A lone tryptophan sits on a helix of the target, an RNA recognition motif (RRM) domain from HRB1, a serine/arginine-type shuttling mRNA binding protein of Saccharomyces cerevisiae. Nearby lie lysines, a strand bearing a histidine, and an acidic loop. The binder facing them is a 70-residue helical miniprotein that meets the site with its second helix. All structures here are computed, and each outcome is a calculated assessment of the interface, not a measurement.

Target sequence: HEVIVKNLPASVNWQALKDIFKECGNVAHADVELDGDGVSTGSGTVSFYDIKDLHRAIEKYNGYSIEGNVLDVKSKES

Starting binder: NMLVMFYANKLIRTINEIKRLMRKLAALRAAAAGGPSDKQREQISDTEDGIHRNQKIARIIIRKIIALLQ

In silico complex, binder last:
Amino acid sequence: HEVIVKNLPASVNWQALKDIFKECGNVAHADVELDGDGVSTGSGTVSFYDIKDLHRAIEKYNGYSIEGNVLDVKSKES
Amino acid sequence: NMLVMFYANKLIRTINEIKRLMRKLAALRAAAAGGPSDKQREQISDTEDGIHRNQKIARIIIRKIIALLQ
Repeated sequence: HEVIVKNLPASVNWQALKDIFKECGNVAHADVELDGDGVSTGSGTVSFYDIKDLHRAIEKYNGYSIEGNVLDVKSKES
Repeated sequence: NMLVMFYANKLIRTINEIKRLMRKLAALRAAAAGGPSDKQREQISDTEDGIHRNQKIARIIIRKIIALLQ
């Protein structure tokens, strides 16, 4: 049960991403994509053990603003 | 080549961190053999994610070294 998160500020690494989404439930794994120079692309994934937590994450964080960046949070499967 | 040595040193540090995290992961899994607590499950997952990130960084550094040896 994964969400794709886009438009993350560069300050949000995988641990920060994981910590943010723990408010929605038990987070299994989190990852932030890096380009060929090791710089965040602004895209990441967060997986949950429970689908209810995935739905809660989309509802809470899609459209949420961090450091002026409006996040795009959608189910990976869709 | 000083730049190659710079990246080689970064690679060594990254590999040593992966080794440290793999040892930590093995110890965490052994301690949780009877069924992990929520805390242990979180520690295992965080360690796995840390290894994955460092492996990505190591691959990036290797590609930079290869490009410099042209």

Each variant is made from the baseline, the best design so far, and compared with it. Mutations are always in the binder.

What happens with D46M and D49Q together? Both aspartates form salt bridges with target K18, and D49 also rests against target W14 and H29 and hydrogen-bonds to H29 and the A30 backbone. The pair is strongly disfavored by the calculation, which finds no reliable placement for the binder. Losing the negative charges beside K18 is a plausible cause, though neither mutation can be blamed alone.

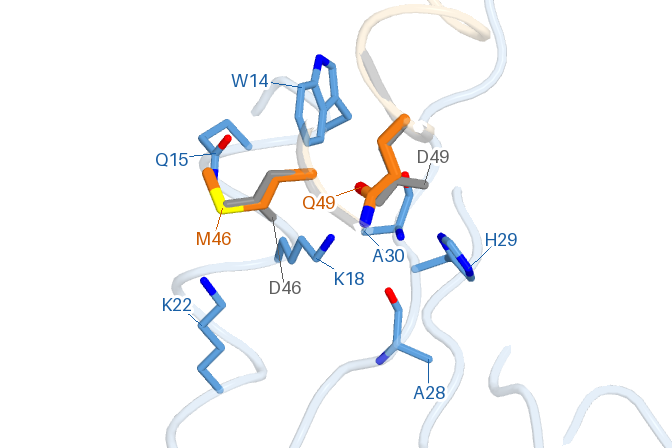
D46M and D49Q laid onto the baseline pose near target W14, K18 and H29, with old side chains gray, new ones orange and target residues blue. Dashes in these pictures mark polar contacts in a single prediction; some don't hold up in repeat predictions, and the text doesn't count them.

How about D49E alone, which keeps the charge facing target K18 and H29 but adds a methylene group? Computed binding goes down sharply, and the pose becomes uncertain. Charge is apparently not enough: the hydrogen bonds probably depend on aspartate's shorter reach.

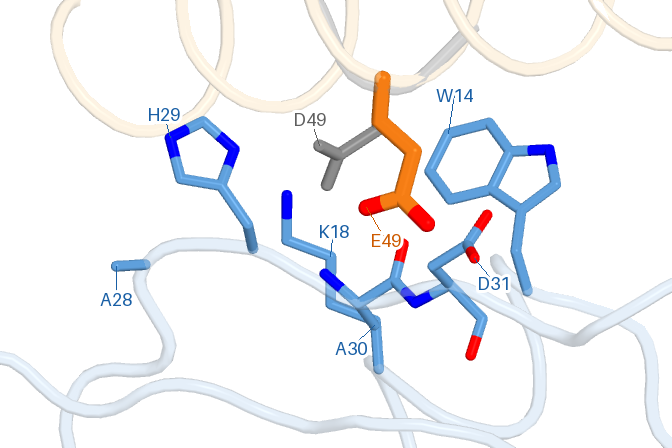
D49E overlaid on the baseline pose, with target W14, K18, H29 and A30.

What do Q55R and I61L do, at second-helix positions that make no lasting contact with the target? Together they are predicted to be advantageous, and both enter the baseline. Neither new side chain engages the target, although binder H52 now lies against target D31. The contacts do not reveal why, or which mutation matters.

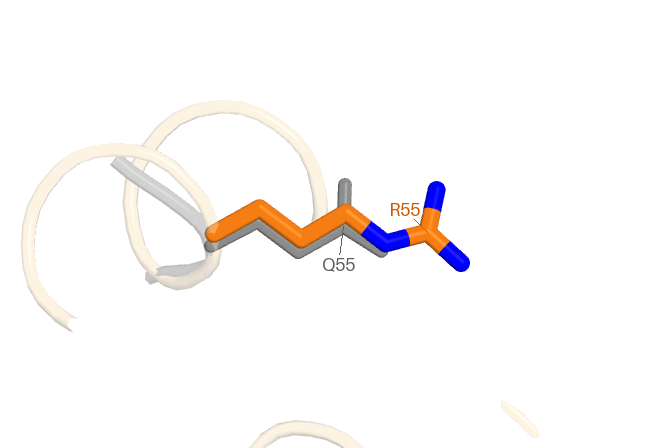
Q55R, with no target residue near enough to draw.

Binder R41 leans on target Y49, so what follows from reversing its charge with R41E? The mutation is predicted to be tolerated, with no gain, and the baseline stays. The glutamate has no stable partner on the target, suggesting that the tyrosine contact contributes little.

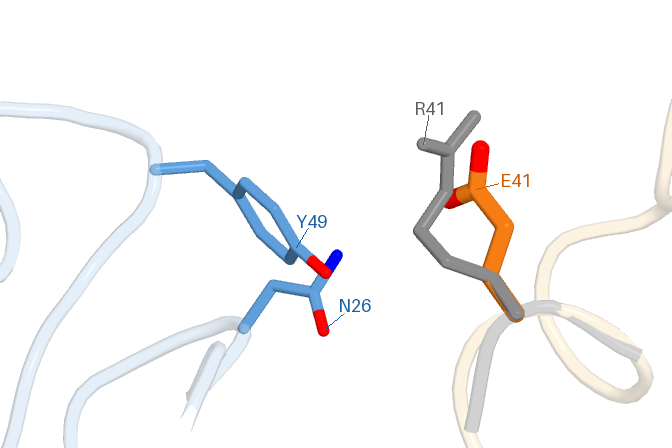
R41E beside target N26 and Y49.

And I62T, which puts a small polar residue in place of an isoleucine outside the interface? Computed binding is essentially unchanged, so the mutation is not kept. The threonine also stays clear of the target, and a salt bridge that appears between binder D46 and target K22 brings no evident net benefit.

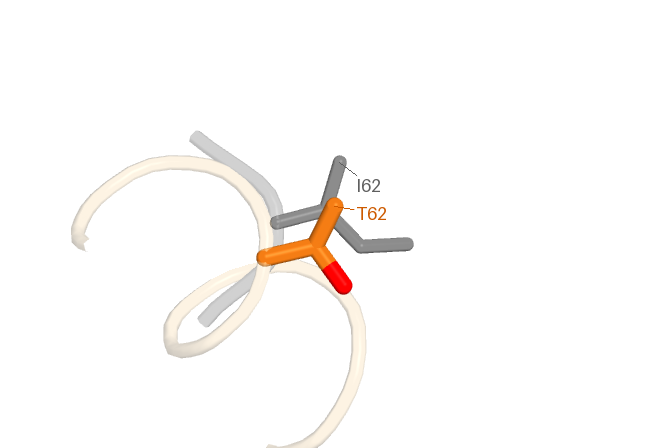
I62T, with no target residue within drawing range.

What if D49R replaces the aspartate held among target W14, K18, H29 and A30 with arginine? This is predicted to be severely damaging, and no trustworthy pose emerges. A long, positive side chain would likely repel K18 and could not accept the hydrogen bonds that aspartate does.

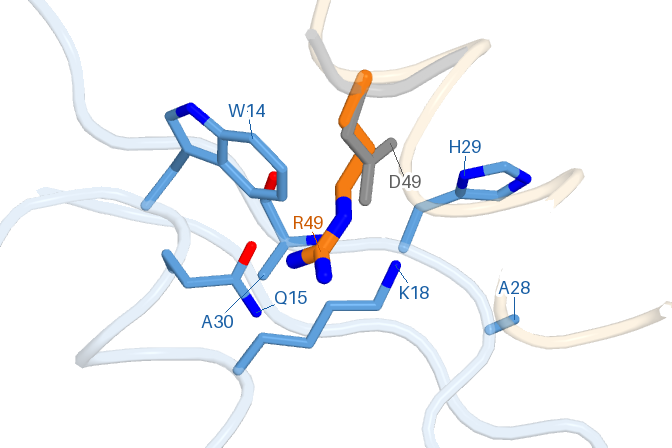
D49R laid onto the baseline pose among target W14, K18, H29 and A30.

Binder G50 only grazes target W14; how does G50E fare? It is favored by the calculation and joins the baseline. The glutamate settles against the tryptophan, probably using its methylene groups to cover ring surface that glycine leaves bare. Replacing a flexible glycine may also steady the helix.

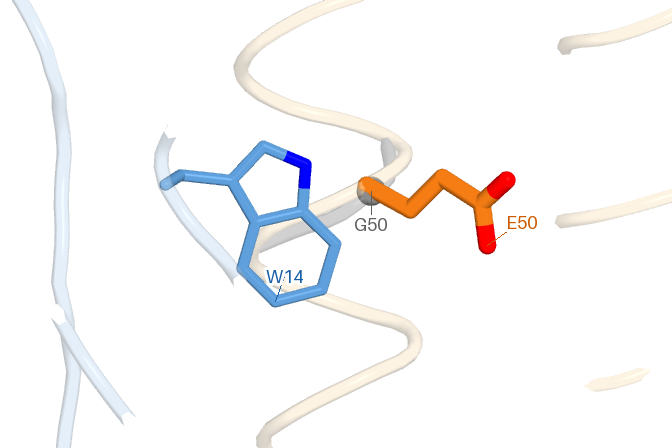
G50E next to target W14.

What comes of D46E with D49P, changing both partners of target K18, including the one bonded to H29 and A30? Computed binding falls steeply, and the binder cannot be placed with confidence. Proline removes the carboxylate and tends to break helices, making it the likelier culprit, but D46E is not tested separately.

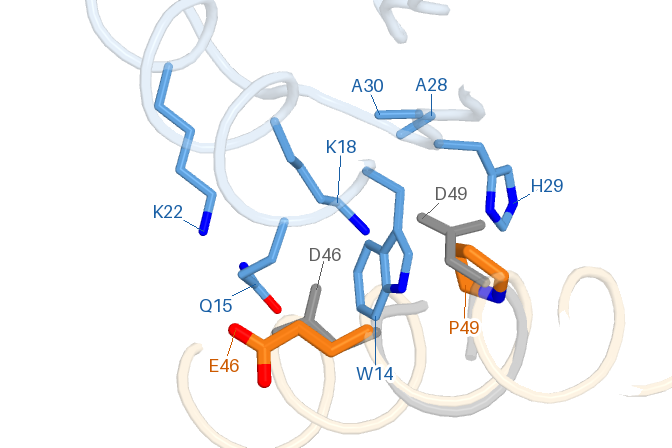
D46E and D49P superimposed on the baseline pose near target K18, K22 and H29.

How do S45D and H52R perform together? Binder S45 hydrogen-bonds to target K18 and the A28 backbone, while binder H52 touches target D31. The variant is predicted to be very harmful and has no dependable pose. Aspartate cannot donate a hydrogen bond as serine does, and arginine may crowd the strand, but their effects cannot be separated.

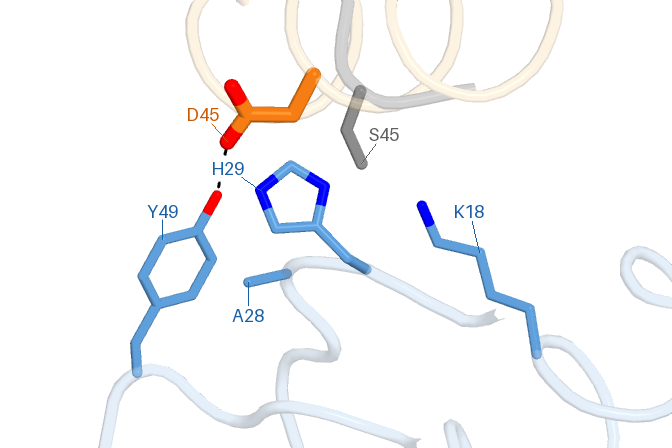
S45D with target K18, A28, H29 and Y49.

Binder R53 lies against target W14, so what does the shorter ring of R53H do there? Computed binding goes up, and the mutation is carried forward. Histidine keeps the tryptophan contact, while binder I57 and I60 now meet target L34 and binder D46 pairs with target K22. A more compact side chain may let the helix settle closer to the target.

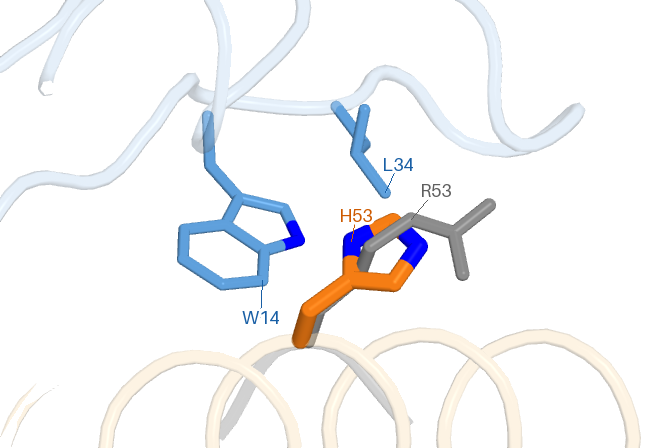
R53H with target W14 and L34.

What about F6Y with E42D? Binder F6, in the first helix, has no regular target contact, whereas E42 lies along target K22 and forms a salt bridge with it. The pair is predicted to be harmless but no improvement, and is set aside. Neither new residue holds onto the target, and binder I57 slips off target L34, so these contacts seem dispensable here.

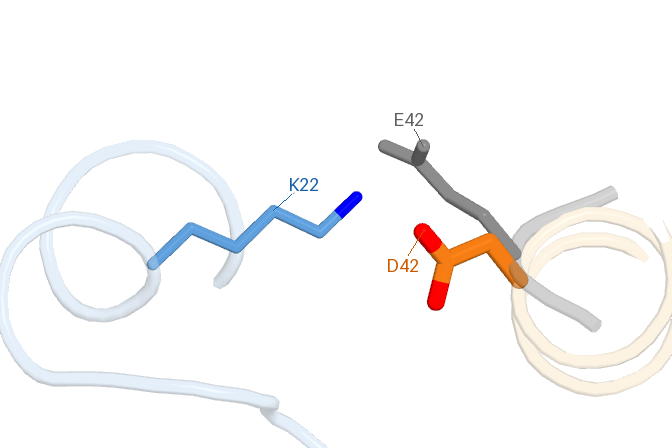
E42D beside target K22.

How does the site respond to D49V and E50L, hydrophobic replacements for the aspartate bonded to target K18, H29 and A30 and the glutamate on target W14? The variant is heavily disfavored by the calculation, leaving the pose unresolved. Valine cannot make aspartate's polar contacts, which probably outweighs anything leucine offers the tryptophan.

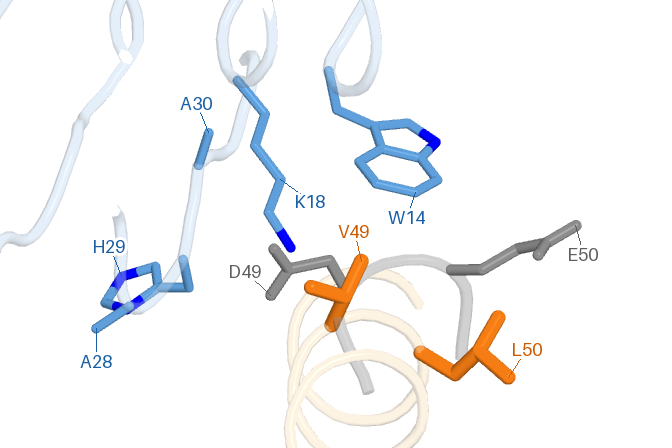
D49V and E50L with target W14, K18, H29 and A30.

Binder K64 forms a salt bridge with target D37 in the acidic loop; what does K64Y change? Computed binding goes down, so lysine stays. Tyrosine hydrogen-bonds to D37 and binder D46 presses against target K18, but binder I57 and I60 both leave target L34. A neutral, bulky ring likely suits this loop less well than a flexible positive charge.

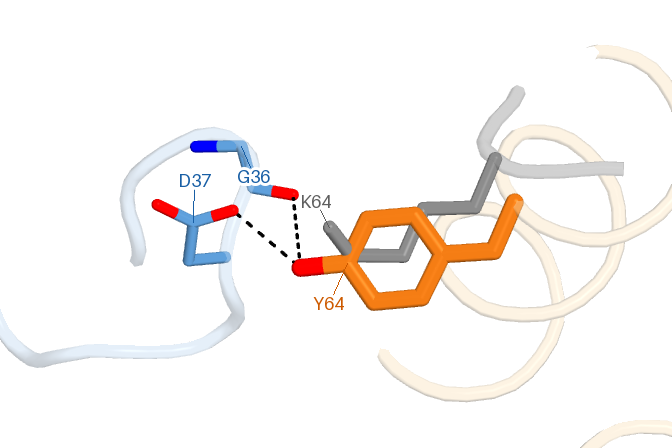
K64Y near target G36 and D37.

And a tyrosine elsewhere, E42Y, in place of the glutamate paired with target K22? It is predicted to be tolerated, roughly matching the baseline without replacing it. The ring contacts target K18 and K22 and the tyrosine hydrogen-bonds to the V27 backbone, while binder positions 42 and 46 both lose their salt bridges to K22. Gains and losses plausibly cancel.

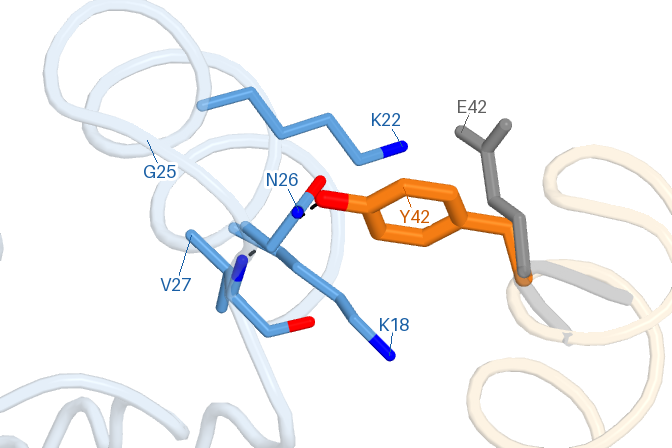
E42Y among target K18, K22 and V27.

What results from D49V with E50V, replacing the acids that touch target W14, one of them also bonded to K18, H29 and A30? The combination is predicted to be highly damaging, with no convincing pose. Loss of the aspartate is again the simplest explanation, and adjacent valines may also weaken the helix.

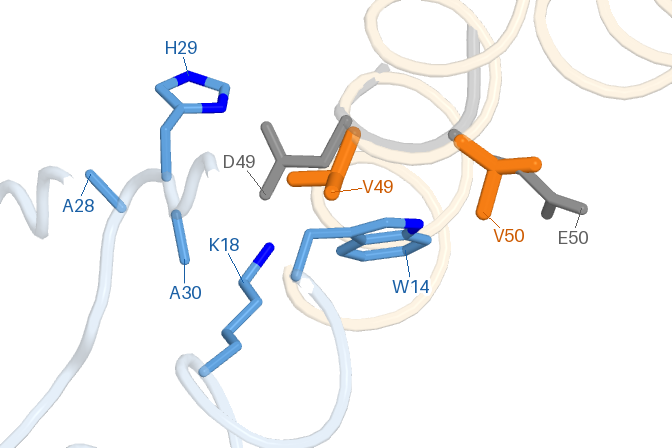
D49V and E50V laid onto the baseline pose near target W14, K18 and H29.

What does H53F do, exchanging the histidine against target W14 for a nonpolar ring? Computed binding holds about level, and histidine remains. Phenylalanine touches both W14 and L34 of the target, while binder I57 loses L34, so it may simply trade one contact for another.

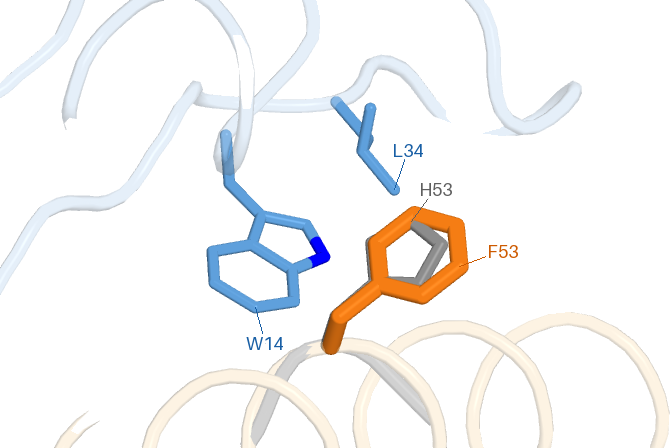
H53F with target W14 and L34.

The best design overall carries G50E, R53H, Q55R and I61L, and its computed binding is far better than that of the starting binder.

Final binder: NMLVMFYANKLIRTINEIKRLMRKLAALRAAAAGGPSDKQREQISDTEDEIHHNRKIARILIRKIIALLQ

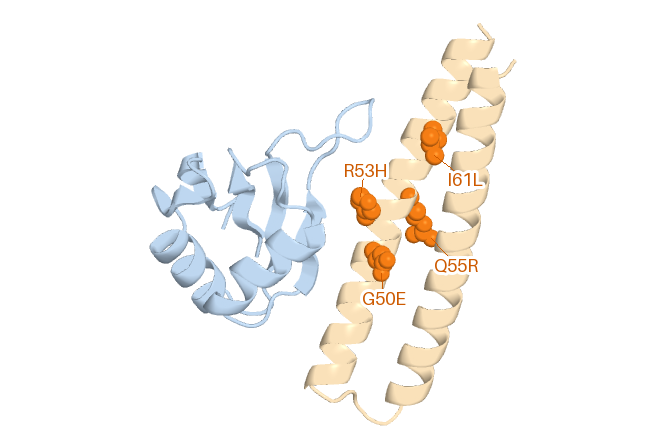
The whole final complex, with the target pale blue, the binder pale orange and the side chains that differ from the start as orange spheres.

Against this target, the predictions favor a helix anchored by aspartate at binder position 49, where a short carboxylate can meet target W14, K18, H29 and the A30 backbone together. Every variant that replaces it is strongly disfavored, even with glutamate. Binder S45 and D46 complete this polar cluster and are prudent to keep, as is H52 against target D31, although each is changed only alongside another mutation.

Around target W14, the predictions prefer glutamate to glycine at binder position 50 and a compact ring to arginine at 53, with histidine and phenylalanine about equal. Toward the acidic loop they prefer lysine to tyrosine at 64, opposite target D37. The final model also pairs binder K56 with target D31 and sets binder I57 and I60 against target L34, though none of these is mutated. Binder positions 6, 41, 42 and 62 accept the substitutions tried. The changes to avoid are lengthening, neutralizing or reversing the charge of the anchoring aspartate, and trading the lysine at the acidic loop for a neutral ring.